# Minibinder variants against an Actinomycetes carrier domain-containing protein

The target was a carrier domain-containing protein from Actinomycetes, possibly a single domain of it.

Target sequence: MNHDQAKAFVRQAVQRVVPDADFTGLDPGVSLRDTFELDSLDFLEFVEALAELSGTELTEDDYPVLDTWDGCAARLVAEASTSTQGRSG

Starting binder sequence: SREEERGLVKKVLRDAFEPRMGGKPTEEAVLRFAEMVVNVLGKRLELPEERKEEIRRFFARRVLPLAGGRKRKLSEEEIDRLVDELVDILFR

Backbone model:
């Protein structure tokens, strides 16, 4: 999984929570939570969707770094690189 | 732990309830929130369908009457009670 693919998964996950979310011209360094006004329940839905779409295992330890579009994408790329064994079992 | 999970869910619901239900929610917004709770928390807690239906009824009977016809803002105490009731259903 490359960074562009990861960013697409992040966008898709946000759009599952906020169907009208517009990423056109969005600075990938801004907070997704603030930009799309995600409350804590929205965030849980987002993380679930992101894990499902990307096939990446995400835990509560990951939540503090799951903030910006680029940051979420980087986490997916890093997890995919280190979890080659755990993805399929 | 179960106690930690309950605390997390209560905090999440308190955070989600106020902006959604503390103002002037439309009927559609209430029903959408109900389905979101069922889909996100019901899945997370692996609830049986009967419990999911109880959550839907909670929103229909306790929350939906506030939609479209609200005459006043819900107090923080009222929101806390609704959250506590919902948490009780989720962890019953």
């Amino acid at each position: 999984m490359n960074h562009d693919q990861a960013k697409a998964f992040v966008r898709q996950a946000v759009q599952r929570v906020v169907p009208d979310a517009d990423f056109t011209g969005l600075d990938p360094g801004v907070s997704l939570r603030d930009t799309f006004e995600l409350d804590s329940l929205d965030f849980l839905e987002f993380v679930e969707a992101l894990a499902e779409l990307s096939g990446t295992e995400l835990t509560e330890d990951d939540y503090p770094v799951l903030d910006t579009w680029d940051g979420c994408a980087a986490r997916l790329v890093a997890e995919a690189s280190t979890s080659t064994q755990g993805r399929s079992g | 732990s179960r106690e930690e999970e309950r605390g997390l869910v209560k905090k999440v619901l308190r955070d989600a309830f106020e902006p959604r239900m503390g103002g002037k929610p439309t009927e559609e917004a209430v029903l959408r929130f109900a389905e979101m709770v069922v889909n996100v928390l019901g899945k997370r807690l692996e609830l049986p369908e009967e419990r999911k239906e109880e959550i839907r009824r909670f929103f229909a009977r306790r929350v939906l009457p506030l939609a479209g016809g609200r005459k006043r803002k819900l107090s923080e105490e009222e929101i806390d009670r609704l959250v506590d009731e919902l948490v009780d259903i989720l962890f019953r």

All structures and changes in binding described here were computed by a model that assessed predicted interfaces; none was measured.

## Step 1: Met36→Phe

Met36, in binder helix 2, had no assignable contacts, because the starting design could not be placed reliably on the target. Following Met36→Phe, the complex was predicted to be less stable. The aromatic variant also lacked a reliable placement, so contacts could not explain the loss. The starting design remained the incumbent, the best design so far and the basis for the next step.

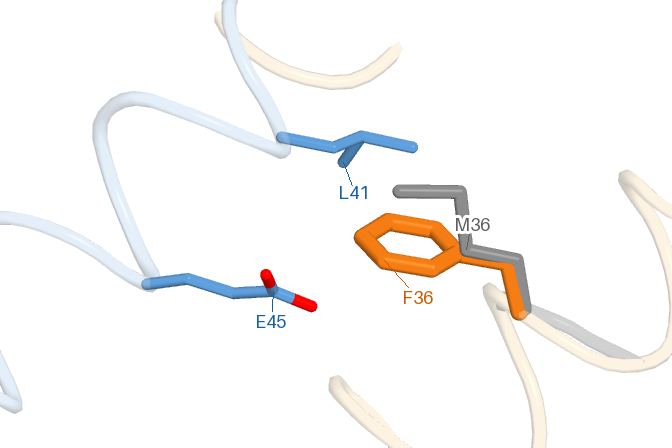
Met36→Phe near target Leu41 and Glu45, with the old side chain in gray (overlaid on the new pose), the new one in orange and target residues in blue. In every panel, a dashed line is a polar contact in that particular model; the text counts only contacts that most of the models share.

## Step 2: Val40→Met

Val40, also in binder helix 2, had no defined partner. With methionine there, the interface was rated as likely worse than the incumbent's. The longer, more flexible side chain left the binding mode unresolved and was dropped.

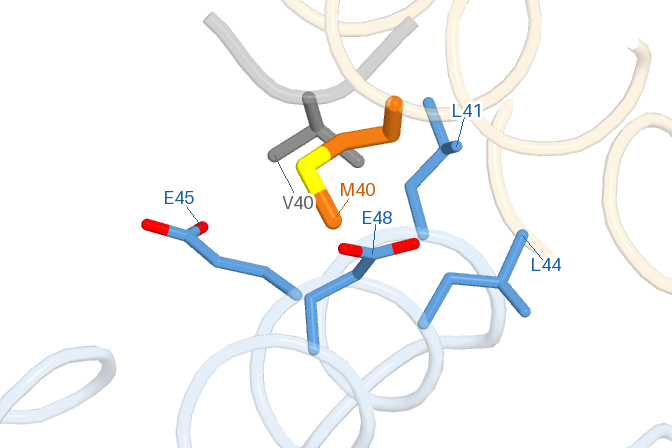
Val40→Met beside target Leu41, Leu44, Glu45 and Glu48.

## Step 3: Val12→Met/Arg20→Gly/Arg44→Lys

Binder Val12 and Arg20 lay in helix 1 and Arg44 in helix 2, all without established contacts. With the three replacements made, predicted binding was poorer. No dependable pose emerged, and the loss could not be assigned to any one of them.

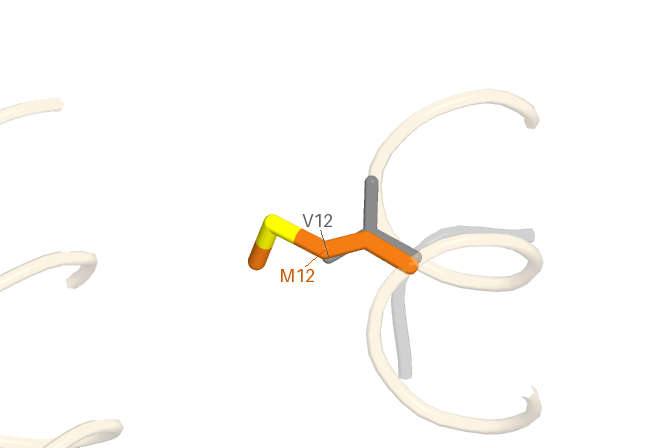
Val12→Met, with no target residue close enough to be drawn.

## Step 4: Ala16→Trp/Leu41→Tyr

Large aromatics replaced binder Ala16 in helix 1 and Leu41 in helix 2, whose partners were unknown. According to the model, the pair likely diminished binding. Where the added rings would meet the target remained uncertain.

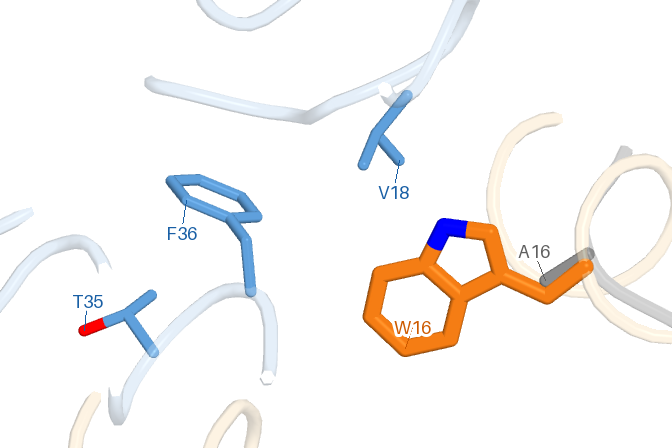
Ala16→Trp with target Val18, Thr35 and Phe36.

## Step 5: Leu8→Ile/Leu41→Ala

Two binder leucines with undetermined contacts changed: Leu8 in helix 1 to its β-branched isomer, and Leu41 in helix 2 to the much smaller alanine. The expected result was a loss of binding. There was no trustworthy complex from which to infer a cause.

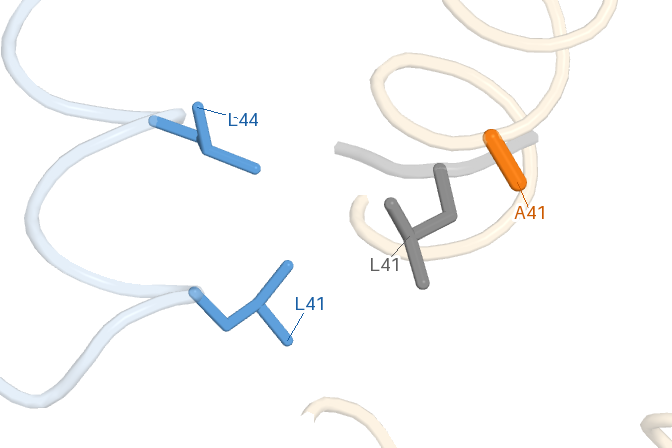
Binder Leu41→Ala near target Leu41 and Leu44.

## Step 6: Ala16→Tyr/Pro19→Tyr

Tyrosines replaced Ala16 and Pro19 in binder helix 1, neither of which had a known partner. The modelled complex was less stable afterwards, and the binder's position stayed unsettled.

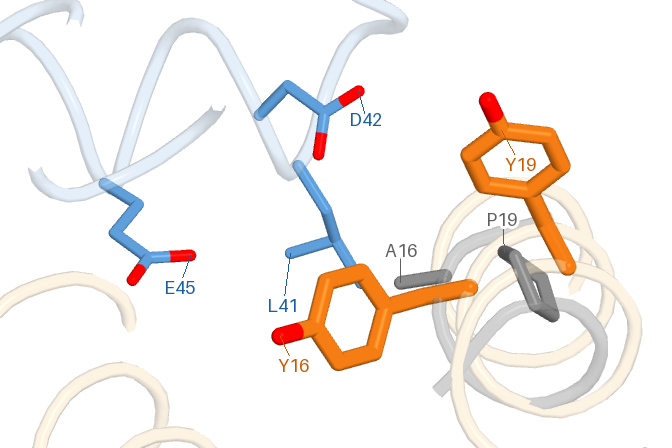
Ala16→Tyr/Pro19→Tyr with target Leu41, Asp42 and Glu45.

## Step 7: Val12→Tyr/Val37→Trp

Binder Val12 in helix 1 and Val37 in helix 2, both without assigned contacts, became bulky aromatics. The predicted interface was worse than the incumbent's. Crowding was a possible cause, but no reliable structure supported it.

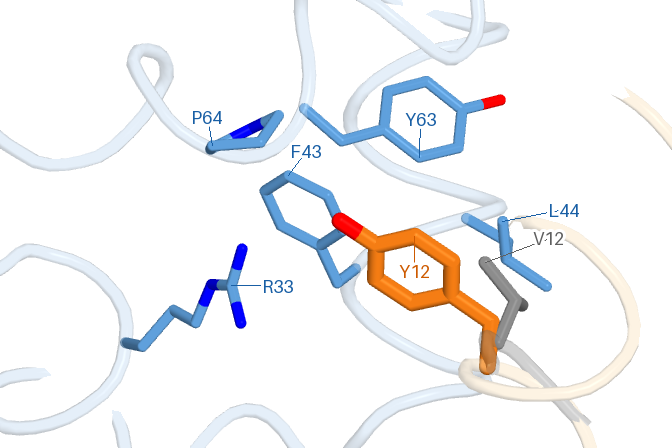
Val12→Tyr with target Arg33, Phe43, Leu44, Tyr63 and Pro64.

## Step 8: Val12→Thr/Phe33→Glu/Leu41→Met

This step altered three hydrophobic binder residues with unresolved contacts, adding a hydroxyl in helix 1 and a charge and a flexible chain in helix 2. Binding was expected to be poorer. The variant found no clear docking position, leaving the reason open.

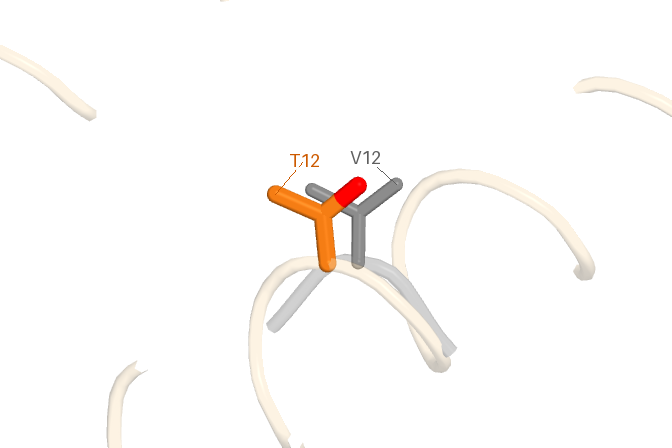
Val12→Thr, with no target residue within drawing range.

## Step 9: Arg20→Trp

Arg20 in binder helix 1 had no identifiable partner. The model indicated that tryptophan there likely weakened binding. Losing a positive charge might have mattered against this acidic target, though the pose was too uncertain to tell.

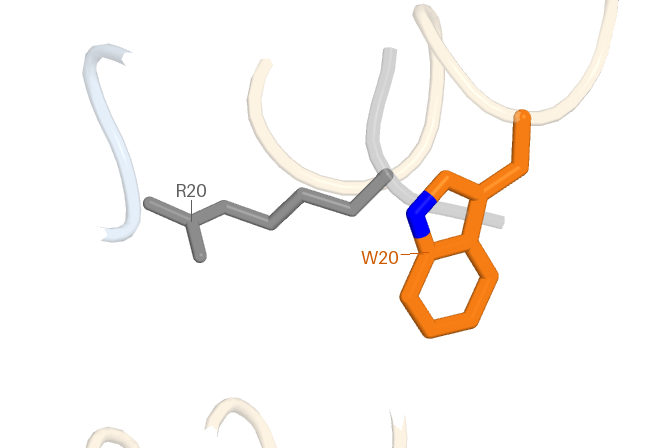
Arg20→Trp, with no target residue near enough to appear.

## Step 10: Asp15→Val/Ala16→Tyr/Met36→Ile

Binder Asp15 and Ala16 in helix 1 and Met36 in helix 2 had no dependable contacts. Taking on the three replacements brought a predicted loss of binding. The more hydrophobic surface yielded no settled complex to explain it.

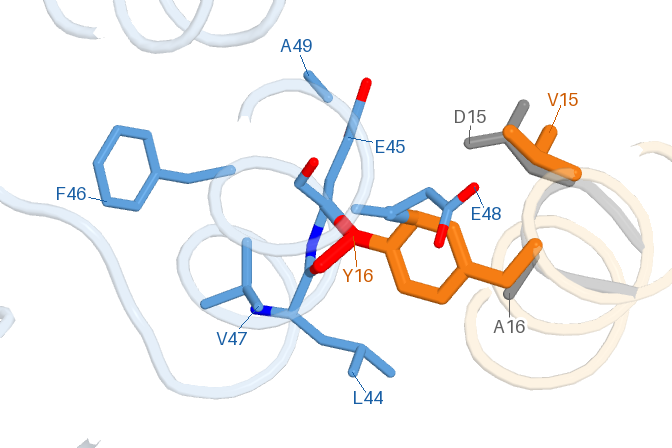
Asp15→Val/Ala16→Tyr with the target stretch from Leu44 to Ala49.

## Step 11: Val9→Ile/Arg20→Ser/Phe33→Leu

In binder helix 1, Val9 grew and Arg20 shrank, while Phe33 in helix 2 lost its ring; their contacts were unknown. Following these replacements, the computed complex was less stable, and its geometry remained in doubt.

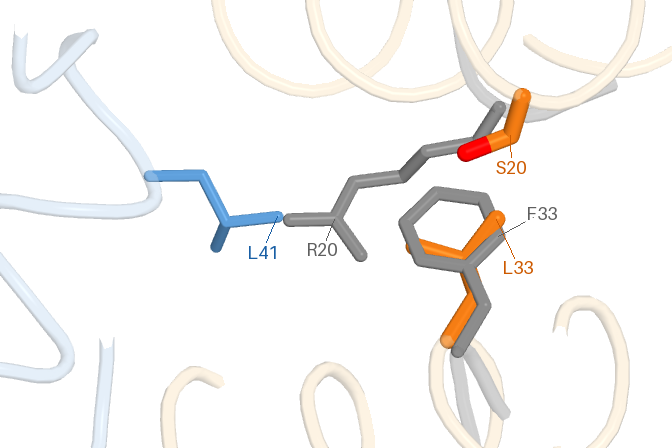
Arg20→Ser/Phe33→Leu with target Leu41.

## Step 12: Asp15→Gln

Asp15 in binder helix 1, with no defined partner, became a neutral amide. The interface was judged likely worse than the incumbent's. Removing this negative charge did not give the binder a reliable position.

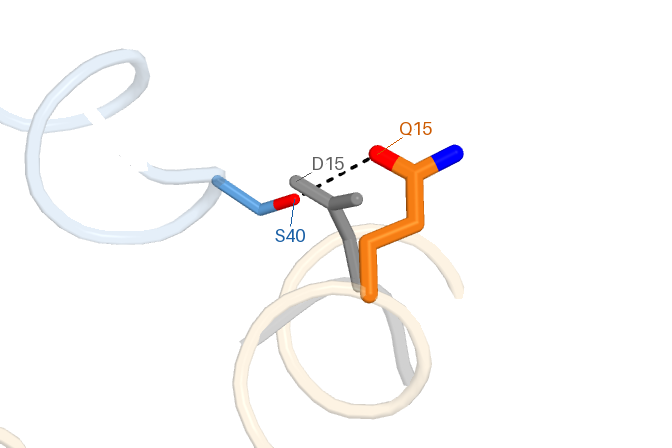
Asp15→Gln near target Ser40.

## Step 13: Ala16→Gly

Ala16 in binder helix 1, its contacts undetermined, lost its methyl group. Predicted binding was poorer. Glycine can destabilize a helix, but the placement was too uncertain to offer an explanation from contacts.

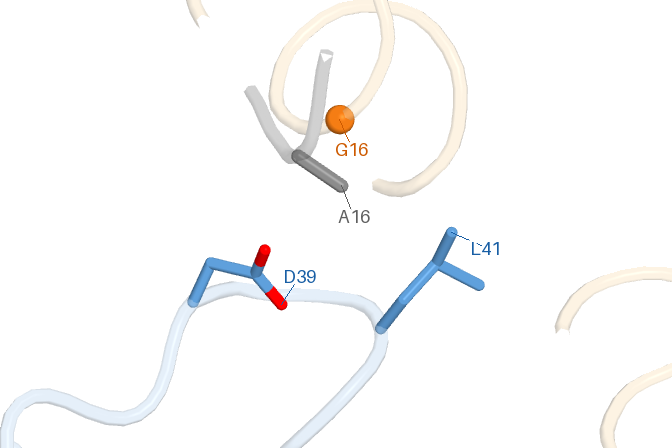
Ala16→Gly with target Asp39 and Leu41.

## Step 14: Lys11→Arg/Met36→Lys

The incumbent was still the starting design, in which Lys11 in helix 1 and Met36 in helix 2 had no assignable contacts. According to the model, this pair likely enhanced binding by a large margin, and the variant became the incumbent.

The binder now had a defined pose. Its Arg11 formed a salt bridge with target Glu60, while its Lys36 lay against target Leu41 and Asp42 and formed salt bridges with Asp42 and Glu45. Charge pairing from both helices plausibly fixed the orientation. Only Lys36 added a new charge, but neither replacement was tested alone, so the credit belonged to the pair.

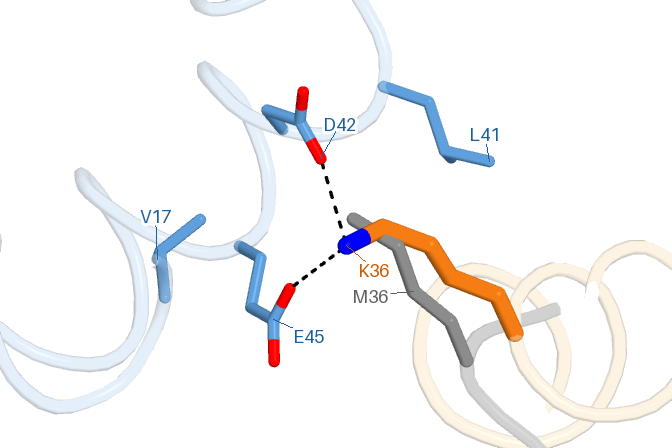
Met36→Lys with target Val17, Leu41, Asp42 and Glu45.

## Step 15: Leu8→Ile

Leu8 in binder helix 1 rested against target Glu60 and Tyr63. Adopting isoleucine led to a predicted loss of binding, and leucine stayed. Ile8 kept the Glu60 contact but lost Tyr63, suggesting that branching closer to the backbone suited this surface less well.

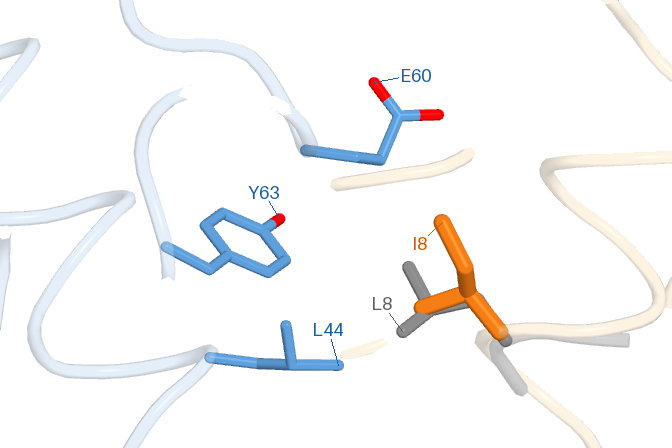
Leu8→Ile with target Leu44, Glu60 and Tyr63.

## Step 16: Val40→Asn

Val40 in binder helix 2 touched target Leu41 and Glu45. Following Val40→Asn, the modelled complex was about equally stable, and the incumbent was kept.

Asn40 traded that packing for a hydrogen bond to the backbone of target Leu41. Elsewhere, binder Leu8 reached target Leu44, the backbone of binder Val12 hydrogen-bonded to target Ser40, and binder Lys36 paired with target Asp39. Binder Asp15 lost its hydrogen bonds and packing with target Ser40. The gains and losses may have roughly cancelled.

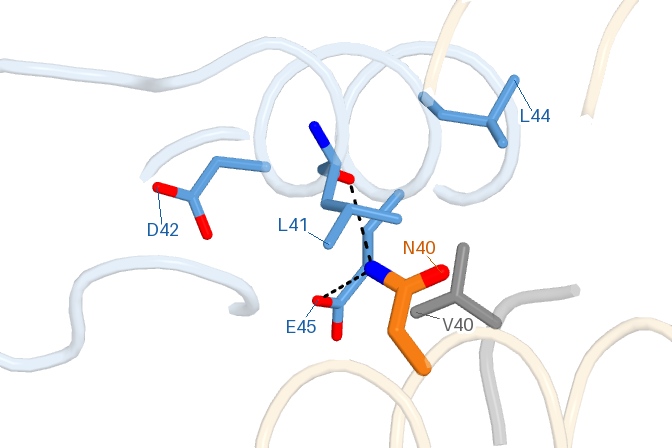
Val40→Asn with target Leu41, Asp42, Leu44 and Glu45.

## Step 17: Val12→Leu

Val12 in binder helix 1 nestled against target Ser40, Leu41 and Leu44. With leucine there, the predicted interface was far worse than the incumbent's, so valine was retained.

Leu12 touched target Ser40 and hydrogen-bonded to it through its own backbone, but lost both target leucines. The longer side chain probably could not fit where valine had, which would have cost the binder close hydrophobic packing.

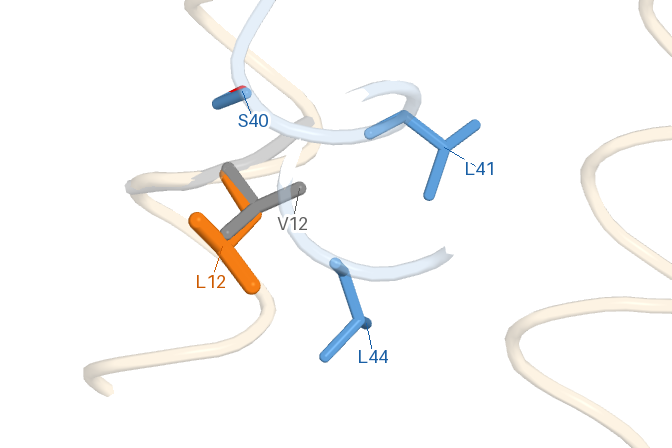
Val12→Leu with target Ser40, Leu41 and Leu44.

## Step 18: Asn39→Arg

Asn39 in binder helix 2 made no consistent contact with the target. With arginine in its place, binding was expected to be better, and the variant became the incumbent.

Arg39 formed a salt bridge with target Glu45, and binder Lys36 gained one with Asp39 in a target loop. Binder Asp15 lost its contacts with target Ser40. Those last two shifts had also occurred in step 16 without a net gain, which pointed to the long, basic side chain reaching Glu45 as the likely benefit.

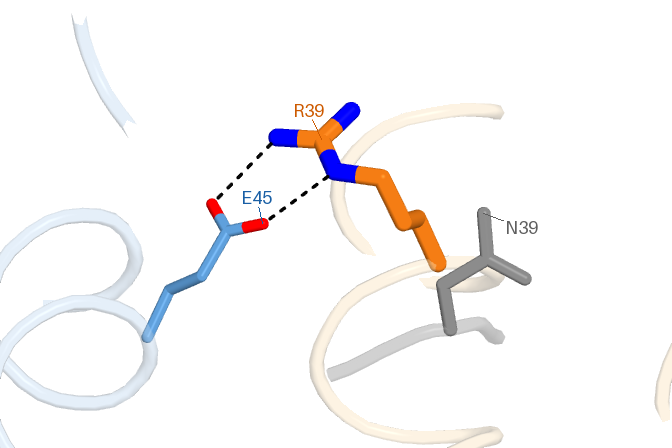
Asn39→Arg with target Glu45.

## Step 19: Arg20→Ala/Val40→Phe/Lys43→Arg

Arg20 in binder helix 1 had a salt bridge with target Asp39. In binder helix 2, Val40 touched target Leu41 and Glu45, and Lys43 paired with target Glu52. Taking on all three replacements gave a predicted improvement in binding, and they were carried forward.

Ala20 had no steady partner. Phe40 spread across target Leu41, Leu44, Glu45 and Glu48, Arg43 paired with target Glu45 and Glu48, and binder Arg44 gained a salt bridge with Glu48. Broader packing and new charge pairs along the target helix plausibly outweighed the two lost bridges, although the individual contributions could not be separated.

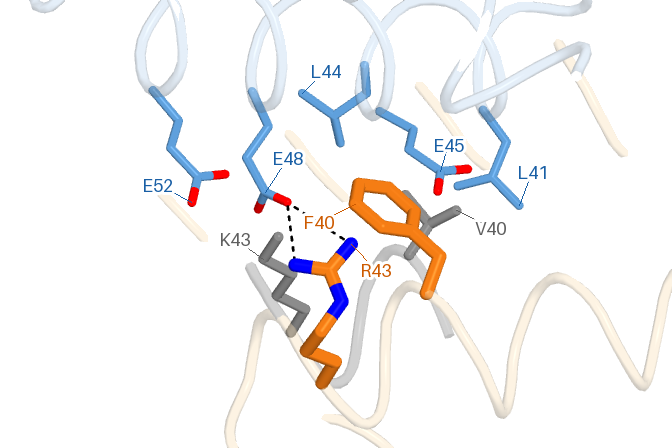
Val40→Phe/Lys43→Arg with target Leu41, Leu44, Glu45, Glu48 and Glu52.

## Lys11→Arg/Arg20→Ala/Met36→Lys/Asn39→Arg/Val40→Phe/Lys43→Arg

The best design overall combined steps 14, 18 and 19. Its interface was modelled with confidence, and its predicted binding was far better than that of the starting design.

Final binder sequence: SREEERGLVKRVLRDAFEPAMGGKPTEEAVLRFAEKVVRFLGRRLELPEERKEEIRRFFARRVLPLAGGRKRKLSEEEIDRLVDELVDILFR

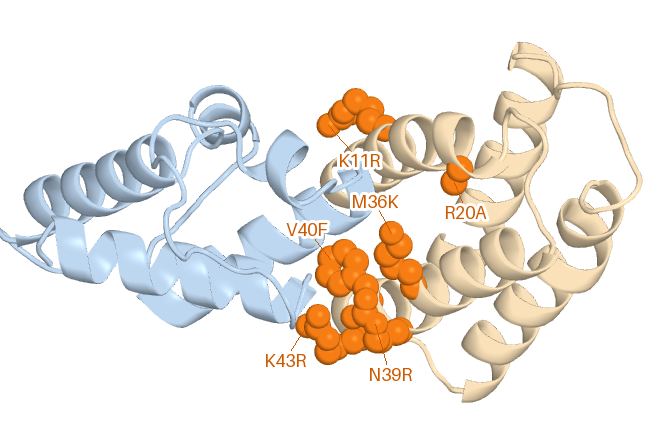
The whole final complex, with the target in pale blue, the binder in pale orange and the side chains that differ from the start as orange spheres.

## What the target wanted from a binder

The predictions favored a hydrophobic patch over target Leu41 and Leu44, bordered by positive charges. On the binder, Val12 and Phe40 touched both leucines, while Leu13, Phe33 and Leu41 also surrounded target Leu41. Compact valine suited binder position 12, and leucine was preferred to isoleucine at position 8, next to target Glu60. Position 40 tolerated asparagine and made its widest contacts as phenylalanine, which was tested only alongside other replacements.

Long, basic binder side chains suited the acidic border. Arg11 met target Glu60, Lys36 met target Asp39 and Asp42, and Arg39, Arg43 and Arg44 together covered target Glu45 and Glu48. Among these, only the benefit of Arg39 was isolated.

The predictions argued most strongly against enlarging binder Val12 to leucine. Every variant that replaced binder Ala16 or Leu41 also fared worse, as did those with phenylalanine or isoleucine at position 36 or methionine at position 40. These were weaker warnings, since none of those variants had a reliable pose and many carried several replacements.